# Side-chain changes in a minibinder against an Actinomycetes ester cyclase

## The starting design

The starting design is a helical minibinder of 94 residues, modelled against an ester cyclase from an Actinomycetes bacterium. Each effect reported here rests on a computed assessment of a predicted structure, and nothing is measured.

Target sequence: MRRCAVSSEENKAVVRRFIKEVFIQHDSSNIEELVSNESLKQIAPGTVQAFPDMEMTVEQLISEGDVVAVRVSAAATHKGEFRGIAATERRWEATASAWYQVRDGKISDFWVNWDWLAIMEAIGAVQRVEPSH

Starting binder sequence: MTVEEYRTALLRAIFQYMNQNRPFSPEVQKVMELVLKILNKAGSKVDLKEAEELLKLMKKEIKNAPKDEKEFMKELKKIFKGFYKEVKKLKKKS

The two are predicted to dock like this:
């Protein structure tokens, strides 16, 4: 196997393992093996703590160079404090797109866009209102 | 801008900041919770005293926030002030 070809498959394996262990299995015990980015090591387990029954499906995962792109769908119950919002016990479903940069076998950077309107409406943090006259 | 256009601008600013993928400071958390509470009411039902208190809180919390959060909070405050003025106009017509 060529180093570049192995690195691409290794990069996908790192990201697949990260999603599986942290978001699907809710187990962050090996996160230091997978992630070097300090913010991600706090944000990802913290997200699961707010949503301890989270179910996540990897809809698509592709890679090019040192970047792995992932499309996911997720559902959970809002059982813990999240971003300043106290637990509401309400269920949400949403999609997200994520881009992970992998360097030296670890996730070194990331960009994630969640459908925050879907989440925030579902938990009651944002409500639809009638237009004012 | 209308009340609804200001509401949209506030939500867009909040969601864009949330997608920067970092934990919120206590200052941002306080402000965001109160902004969302006020935005969940139709303009005619917004409590103007509560909105005025939020503007005062934003001024206070901007002073305490880290630099990059100051920029977000200043922008949010600017938009919220516009929202407040339009709500005030709406209530005078009632």
């Amino acid at each position: 196997m060529r180093r570049c070809a192995v690195s691409s498959e290794e990069n996908k394996a790192v990201v697949r393992r990260f999603i599986k262990e942290v978001f699907i299995q809710h187990d962050s015990s090996n996160i230091e093996e997978l992630v070097s980015n300090e913010s991600l090591k706090q944000i990802a387990p913290g997200t699961v703590q707010a949503f301890p029954d989270m179910e996540m499906t990897v809809e698509q995962l592709i890679s090019e160079g040192d970047v792995v792109a992932v499309r996911v769908s997720a559902a959970a119950t809002h059982k813990g404090e999240f971003r300043g919002i106290a637990a509401t016990e309400r269920r949400w479903e949403a999609t997200a797109s994520a881009w992970y940069q992998v360097r030296d076998g670890k996730i070194s950077d990331f960009w994630v866009n969640w459908d925050w309107l879907a989440i925030m409406e579902a938990i009651g943090a944002v409500q639809r209102v009638e237009p004012s006259h | 801008m209308t009340v609804e256009e200001y509401r949209t601008a506030l939500l867009r600013a909040i969601f864009q900041y949330m997608n920067q993928n970092r934990p919120f400071s206590p200052e941002v958390q306080k402000v965001m919770e109160l902004v969302l509470k006020i935005l969940n009411k139709a303009g005619s039902k917004v409590d103007l005293k509560e909105a005025e208190e939020l503007l005062k809180l934003m001024k206070k919390e901007i002073k305490n926030a880290p630099k990059d959060e100051k920029e977000f909070m200043k922008e949010l405050k600017k938009i919220f002030k516009g929202f407040y003025k339009e709500v005030k106009k709406l209530k005078k017509k009632s």

The binder's first helix lies along the target's C-terminal region. Binder Leu11, Phe15 and Met18 cover a nonpolar patch formed by target Trp116, Leu117, Met120 and Val126, while binder Asn19 hydrogen bonds beside it. The following loop reaches target Ile43, Arg83 and Phe110. The second helix meets target Gly84 and, farther along, the stretch from Ala125 to Gln127.

Each step alters the template, meaning the best design so far, and is compared with it.

## Step 1: Asn19Tyr

Against the target, the Asn19Tyr form is predicted to perform far worse than the template. Binder Asn19, in the first helix, hydrogen bonds to target Asn113, Trp116 and the backbone of Trp114. With tyrosine, no reliable bound arrangement emerges. The large ring probably cannot reproduce the close polar contacts of a small amide.

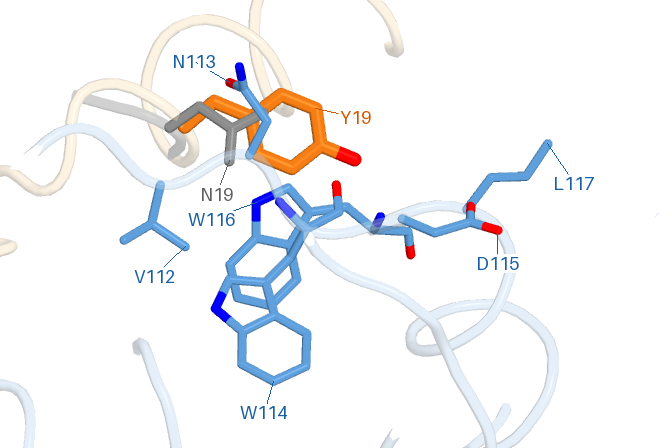
Asn19Tyr laid onto the template's pose near target Asn113, Trp114 and Trp116, with the old side chain gray, the new one orange and target residues blue. These views use one predicted model apiece and draw its polar contacts as dashes; the description keeps to bonds found in a majority of the models.

## Step 2: Phe15Trp + Lys41Met

Predicted binding by the Phe15Trp + Lys41Met variant trails far behind that of the template. Binder Phe15 rests against target Trp116, Leu117 and Met120, whereas Lys41, in a binder loop, only grazes target Val129. The variant cannot be placed with confidence. Crowding by the larger indole is a plausible cause, although the two changes are not tested separately.

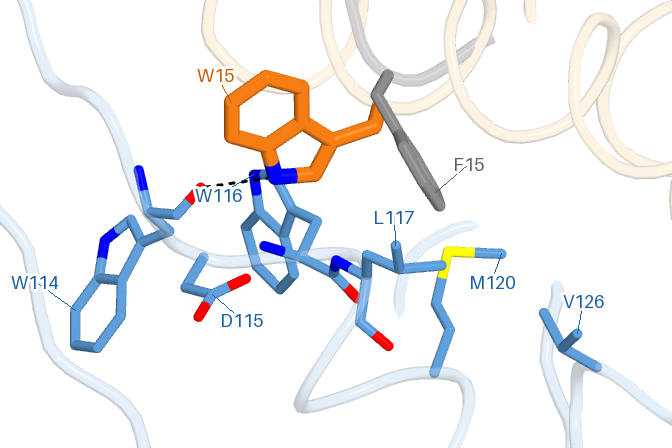
Phe15Trp beside target Trp116, Leu117 and Met120.

## Step 3: Asn21Glu

The Asn21Glu variant is predicted to bind the target more tightly than the template does. Binder Asn21, in the loop after the first helix, contacts target Phe110. Glutamate keeps that contact, adds target Ile43 and Val112, and forms a salt bridge with target Arg83, against which binder Met18 now also packs. The longer side chain appears to suit both the nonpolar surface and the positive charge beside it. This variant becomes the template.

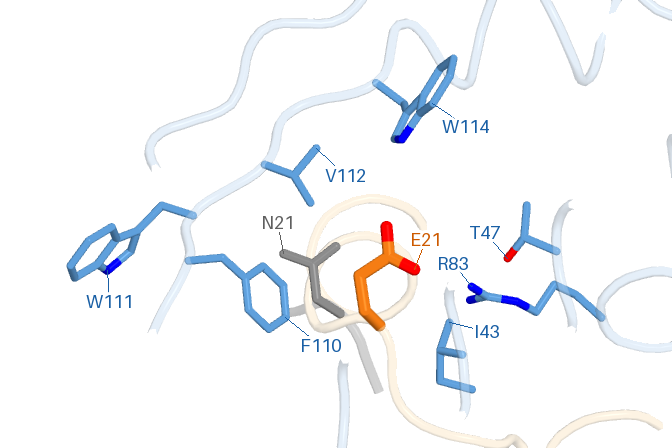
Asn21Glu among target Ile43, Arg83, Phe110 and Val112.

## Step 4: Gln29Lys

In comparison to the template, the binder carrying Gln29Lys shows a gain in predicted affinity. Binder Gln29, in the second helix, lies against target Arg83 and Gly84. Lysine stays on Gly84 and extends to target Glu81, forming a salt bridge that a neutral amide cannot make. This charge pairing likely explains the gain, and Lys29 is carried forward.

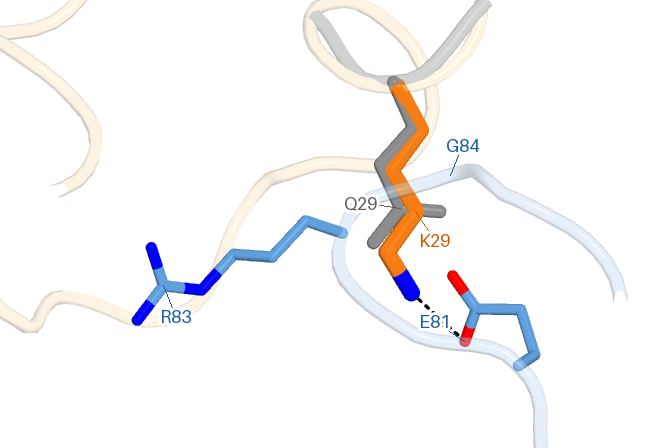
Gln29Lys near target Glu81, Arg83 and Gly84.

## Step 5: Arg7Gln + Ala42Ile

The Arg7Gln + Ala42Ile form performs far worse than the template in the prediction. Binder Arg7, in the first helix, hydrogen bonds to the backbone of target Gln127 and packs against target Val129; the shorter glutamine keeps only the packing. Binder Ala42, a loop residue, brushes target Val129 and Glu130, while isoleucine finds no consistent partner. Binder Leu90 also leaves target Ser132. The lost hydrogen bond may matter, but neither change can be blamed alone.

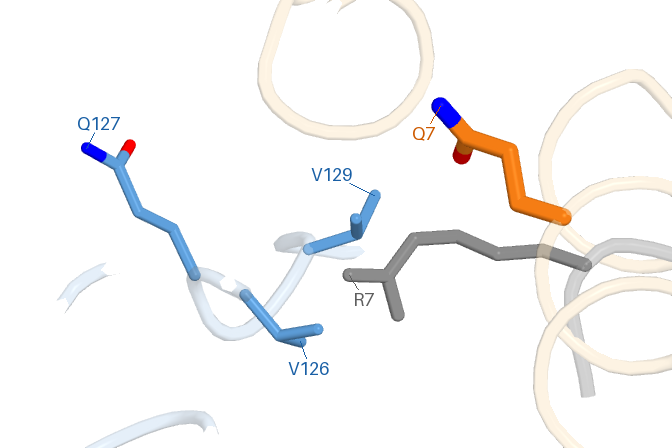
Arg7Gln beside target Val126, Gln127 and Val129.

## Step 6: Glu21Asp

Modelled binding by the Glu21Asp variant falls far short of the template's. Aspartate still touches target Ile43 and Phe110, but loses target Val112 and the salt bridge to Arg83. Packing of binder Pro23 on target Gln42, and of binder Lys29 on target Glu81, also disappears. The charge is unchanged and the side chain is one methylene shorter, which suggests that reach is important here.

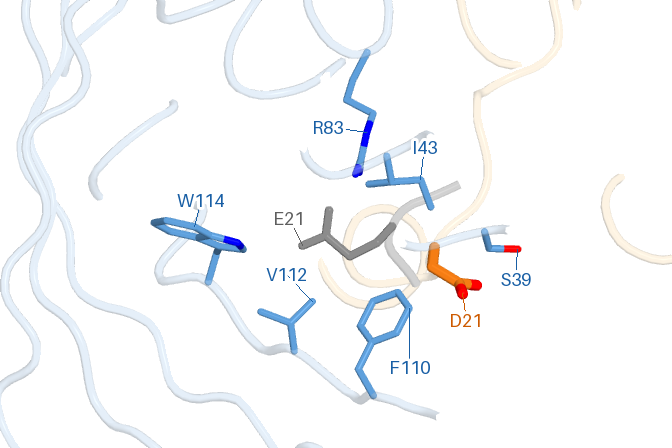
Glu21Asp among target Ile43, Arg83, Phe110 and Val112.

## Step 7: Leu36Phe

The Leu36Phe variant is expected to bind about as tightly as the template. Binder Leu36, in the second helix, sits just at the edge of target Met120, Ala125 and Val126. Phenylalanine packs against Val126, and the backbone of binder Arg22 gains a hydrogen bond to target Arg83. These added contacts bring no clear benefit, so the template keeps leucine.

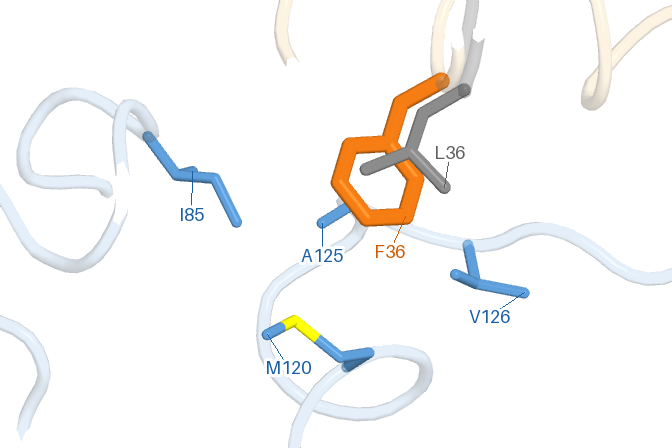
Leu36Phe near target Met120, Ala125 and Val126.

## Step 8: Asn40Glu

Relative to the template, the binder carrying Asn40Glu shows a large loss of predicted affinity. Binder Asn40, in the second helix, hydrogen bonds to the backbone of target Ala125 and Gln127 and packs against Val126 and Gln127. The glutamate variant yields no dependable model of the complex. An amide can both donate and accept hydrogen bonds, whereas a carboxylate only accepts them, so the longer, charged side chain is probably a poor match for this backbone.

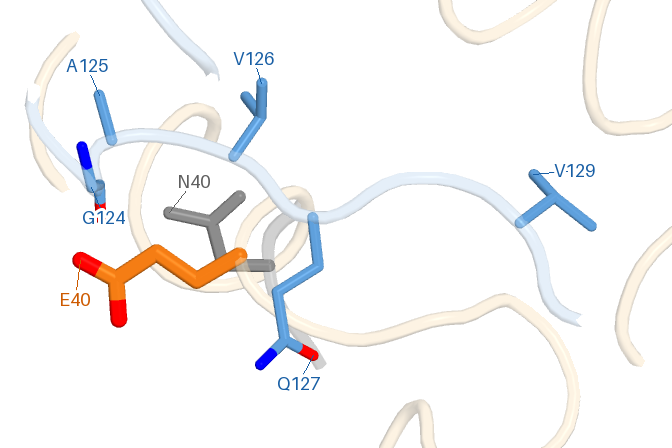
Asn40Glu beside target Ala125, Val126 and Gln127.

## Step 9: Asn19Ile + Gln20Val

Against the target, the Asn19Ile + Gln20Val form is computed to perform far worse than the template. Binder Asn19 packs on target Val112 and Asn113 as well as making its hydrogen bonds, while neighboring Gln20 scarcely reaches target Phe110. The variant's position on the target is uncertain. Loss of the Asn19 amide is the likelier cause, though two β-branched residues may also weaken the helix.

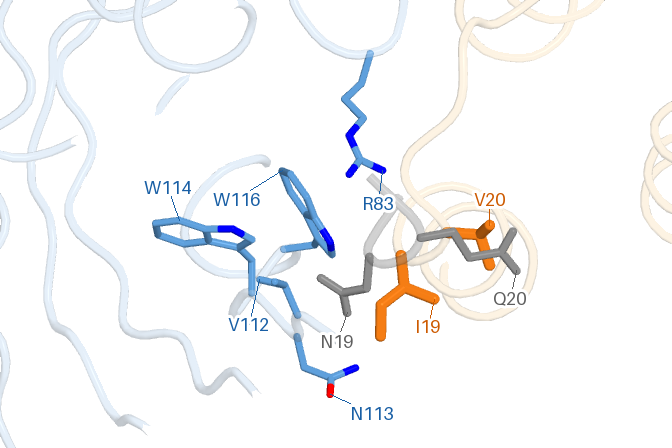
Asn19Ile + Gln20Val near target Val112, Asn113, Trp114 and Trp116.

## Step 10: Asn19Leu

Predicted binding by the Asn19Leu variant lags far behind that of the template. Again, no trustworthy bound arrangement emerges. Leucine resembles asparagine in shape and favors helices, but its side chain cannot hydrogen bond to target Asn113, Trp114 or Trp116. Together with the tyrosine and isoleucine variants, this points to a need for a compact polar group.

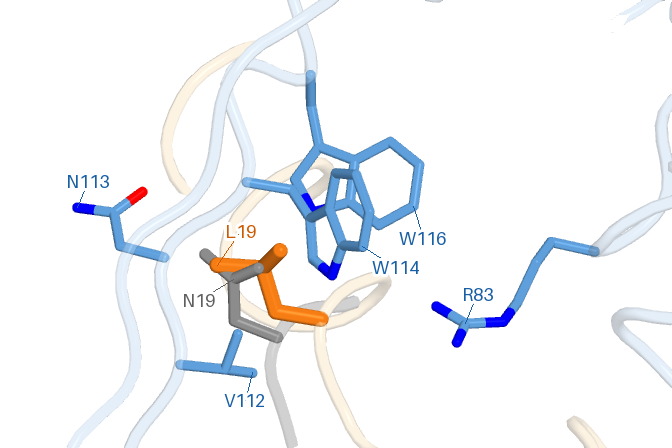
Asn19Leu laid onto the template's pose near target Asn113, Trp114 and Trp116.

## Step 11: Met18Phe

The modelled complex with the Met18Phe variant is about as tight as that with the template. Binder Met18, in the first helix, packs on target Trp116 and Met120 and hydrogen bonds through its backbone to target Arg83. Phenylalanine preserves these contacts and also leans on Arg83, while binder Pro23 loses target Gln42. Either large nonpolar side chain seems to fit, and methionine stays.

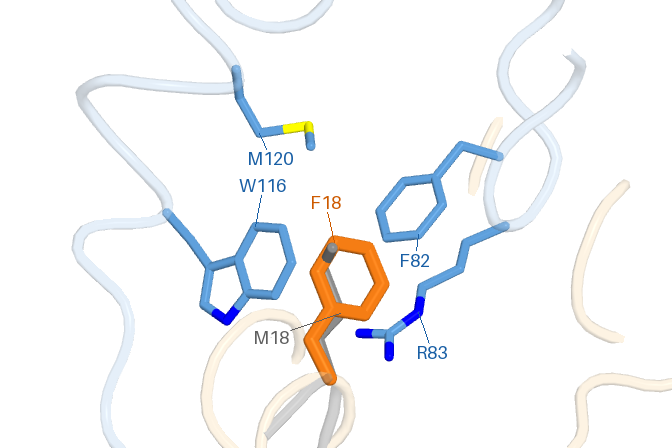
Met18Phe beside target Arg83, Trp116 and Met120.

## Step 12: Glu21Ile

Compared with the template, the binder carrying Glu21Ile shows a loss of predicted affinity. Isoleucine retains the packing on target Ile43, Phe110 and Val112 but cannot form the salt bridge with target Arg83. The drop is smaller than with aspartate, which loses Val112 as well. Both packing and charge therefore seem to contribute, and glutamate is retained.

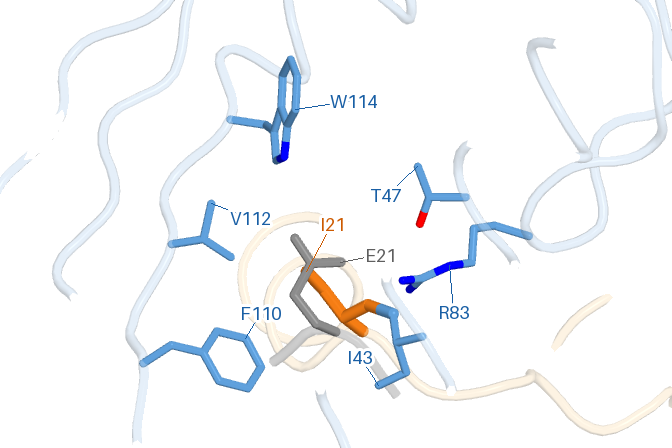
Glu21Ile among target Ile43, Arg83, Phe110 and Val112.

## Step 13: Glu4Ser

The Glu4Ser form is predicted to perform on a par with the template. Binder Glu4, near the start of the first helix, rests on target Pro131. Serine makes no lasting contact with the target, and binder Leu90 loses target Ser132. These peripheral contacts apparently contribute little, and the template is unchanged.

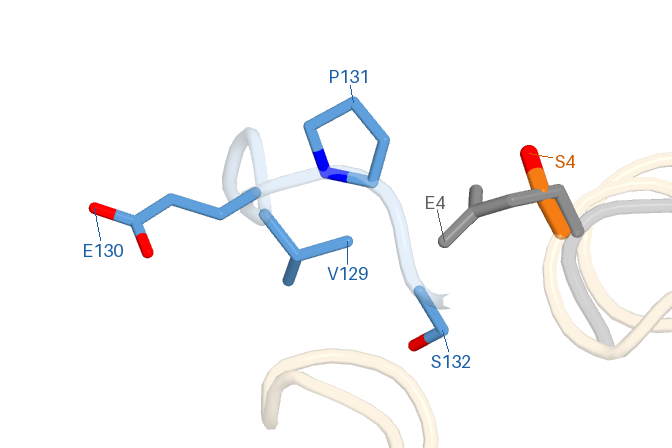
Glu4Ser near target Pro131 and Ser132.

## Step 14: Glu4Tyr + Glu33Val

Computed binding by the Glu4Tyr + Glu33Val variant surpasses that of the template. Binder Tyr4 packs on target Pro131, as glutamate does, but offers an aromatic face, a common partner for proline. In the second helix, binder Val33 settles against target Gly84, which Glu33 hardly reaches. Binder Lys29 loses its packing on target Glu81. Better nonpolar contact or the removal of negative charge could explain the gain, which cannot be assigned to either change. Both enter the template.

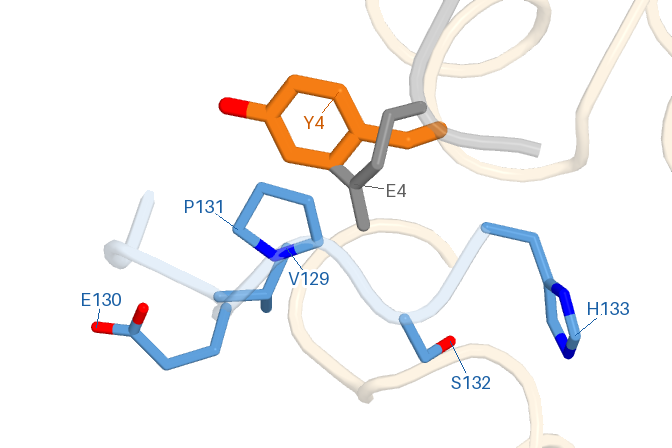
Glu4Tyr beside target Val129, Glu130, Pro131 and Ser132.

## Step 15: Asn40Val

The Asn40Val variant is predicted to bind far less tightly than the template. Valine loses the hydrogen bonds to the backbone of target Ala125 and Gln127 and only skims those residues. Binder Glu21 also loses a hydrogen bond that it makes to target Trp114 in the template. As with glutamate at position 40, the result suggests that the exposed target backbone needs the amide.

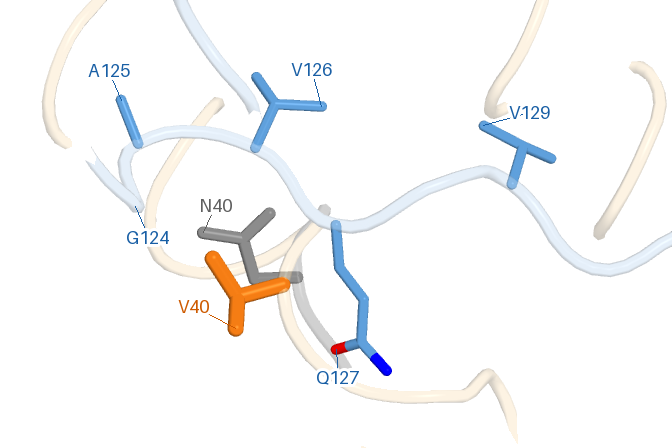
Asn40Val beside target Ala125, Val126 and Gln127.

## Step 16: Phe15Met

In comparison to the template, the binder carrying Phe15Met shows lower predicted affinity. Methionine keeps target Trp116 and Met120 but loses Leu117. Binder Pro23 gains contact with target Ile43, while hydrogen bonds from binder Asn19 to target Asn113 and from binder Glu21 to target Trp114 disappear. The flexible side chain probably fills the patch less well than the phenyl ring, which is kept.

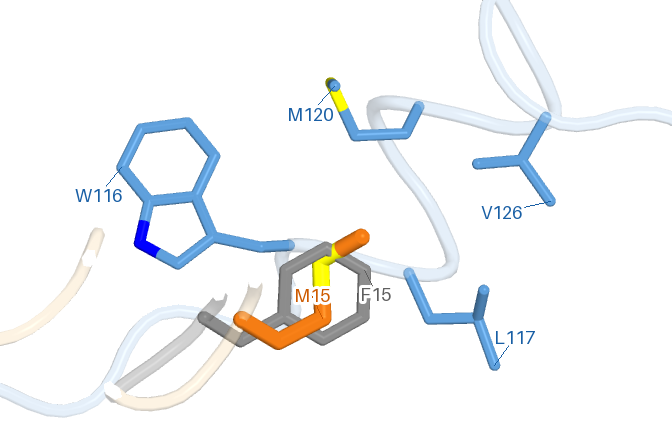
Phe15Met beside target Trp116, Leu117 and Met120.

## Step 17: Leu36Phe

Against the target, the Leu36Phe form, now with Tyr4 and Val33, is predicted to perform about as well as the template. Binder Phe36 packs on target Ile85 and Val126, where leucine makes only marginal contacts. Binder Met18 gains target Phe82, binder Glu21 gains target Leu40, and the backbone of binder Arg22 hydrogen bonds to target Arg83. However, Arg83 loses its salt bridge with binder Glu21 and its packing with binder Met32, and binder Asn19 loses its hydrogen bond to target Asn113. Gains and losses may cancel, and the change is not adopted.

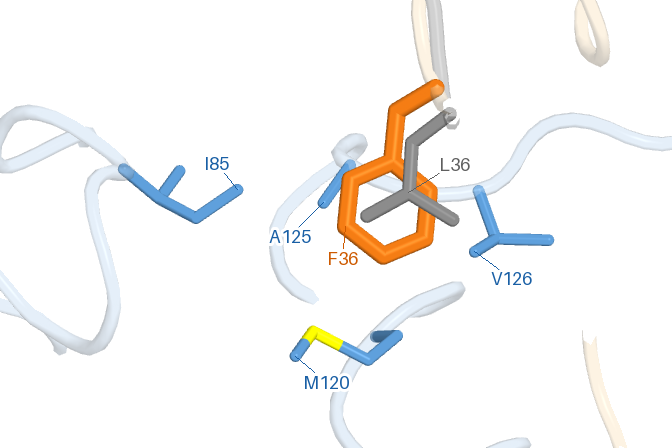
Leu36Phe near target Ile85, Met120, Ala125 and Val126.

## The final design

The best design overall comes from step 14 and carries Glu4Tyr + Asn21Glu + Gln29Lys + Glu33Val. It is predicted to bind far better than the starting design, and its interface is modelled with confidence.

Final binder sequence: MTVYEYRTALLRAIFQYMNQERPFSPEVKKVMVLVLKILNKAGSKVDLKEAEELLKLMKKEIKNAPKDEKEFMKELKKIFKGFYKEVKKLKKKS

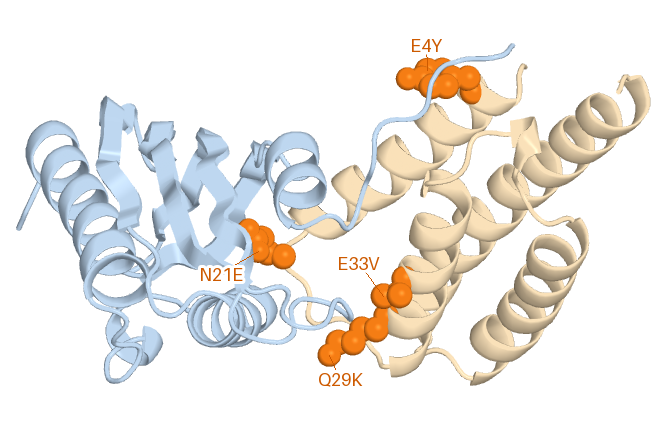
The whole final complex, with the target pale blue, the binder pale orange and the side chains that differ from the start as orange spheres.

## What the predictions favor

The predictions favor a nonpolar center held between precise polar contacts. Binder position 15 does best with phenylalanine against target Trp116, Leu117 and Met120, while position 18 accepts methionine or phenylalanine. Asparagine is favored at binder position 19, facing target Asn113, Trp114 and Trp116, and at position 40, facing the backbone of target Ala125 and Gln127. Arg7 of the binder also bonds to that stretch of backbone and seems worth keeping, although it is changed only as part of a pair.

Around this center, the models prefer long side chains that complement target charges: binder Glu21 for target Arg83 and the nearby nonpolar surface, and binder Lys29 for target Glu81. Binder Tyr4 and Val33 are favored together, against target Pro131 and Gly84, while extra bulk at position 36 brings no clear gain. The predictions argue against replacing Asn19 or Asn40, shortening or neutralizing Glu21, and giving up the phenyl ring at position 15.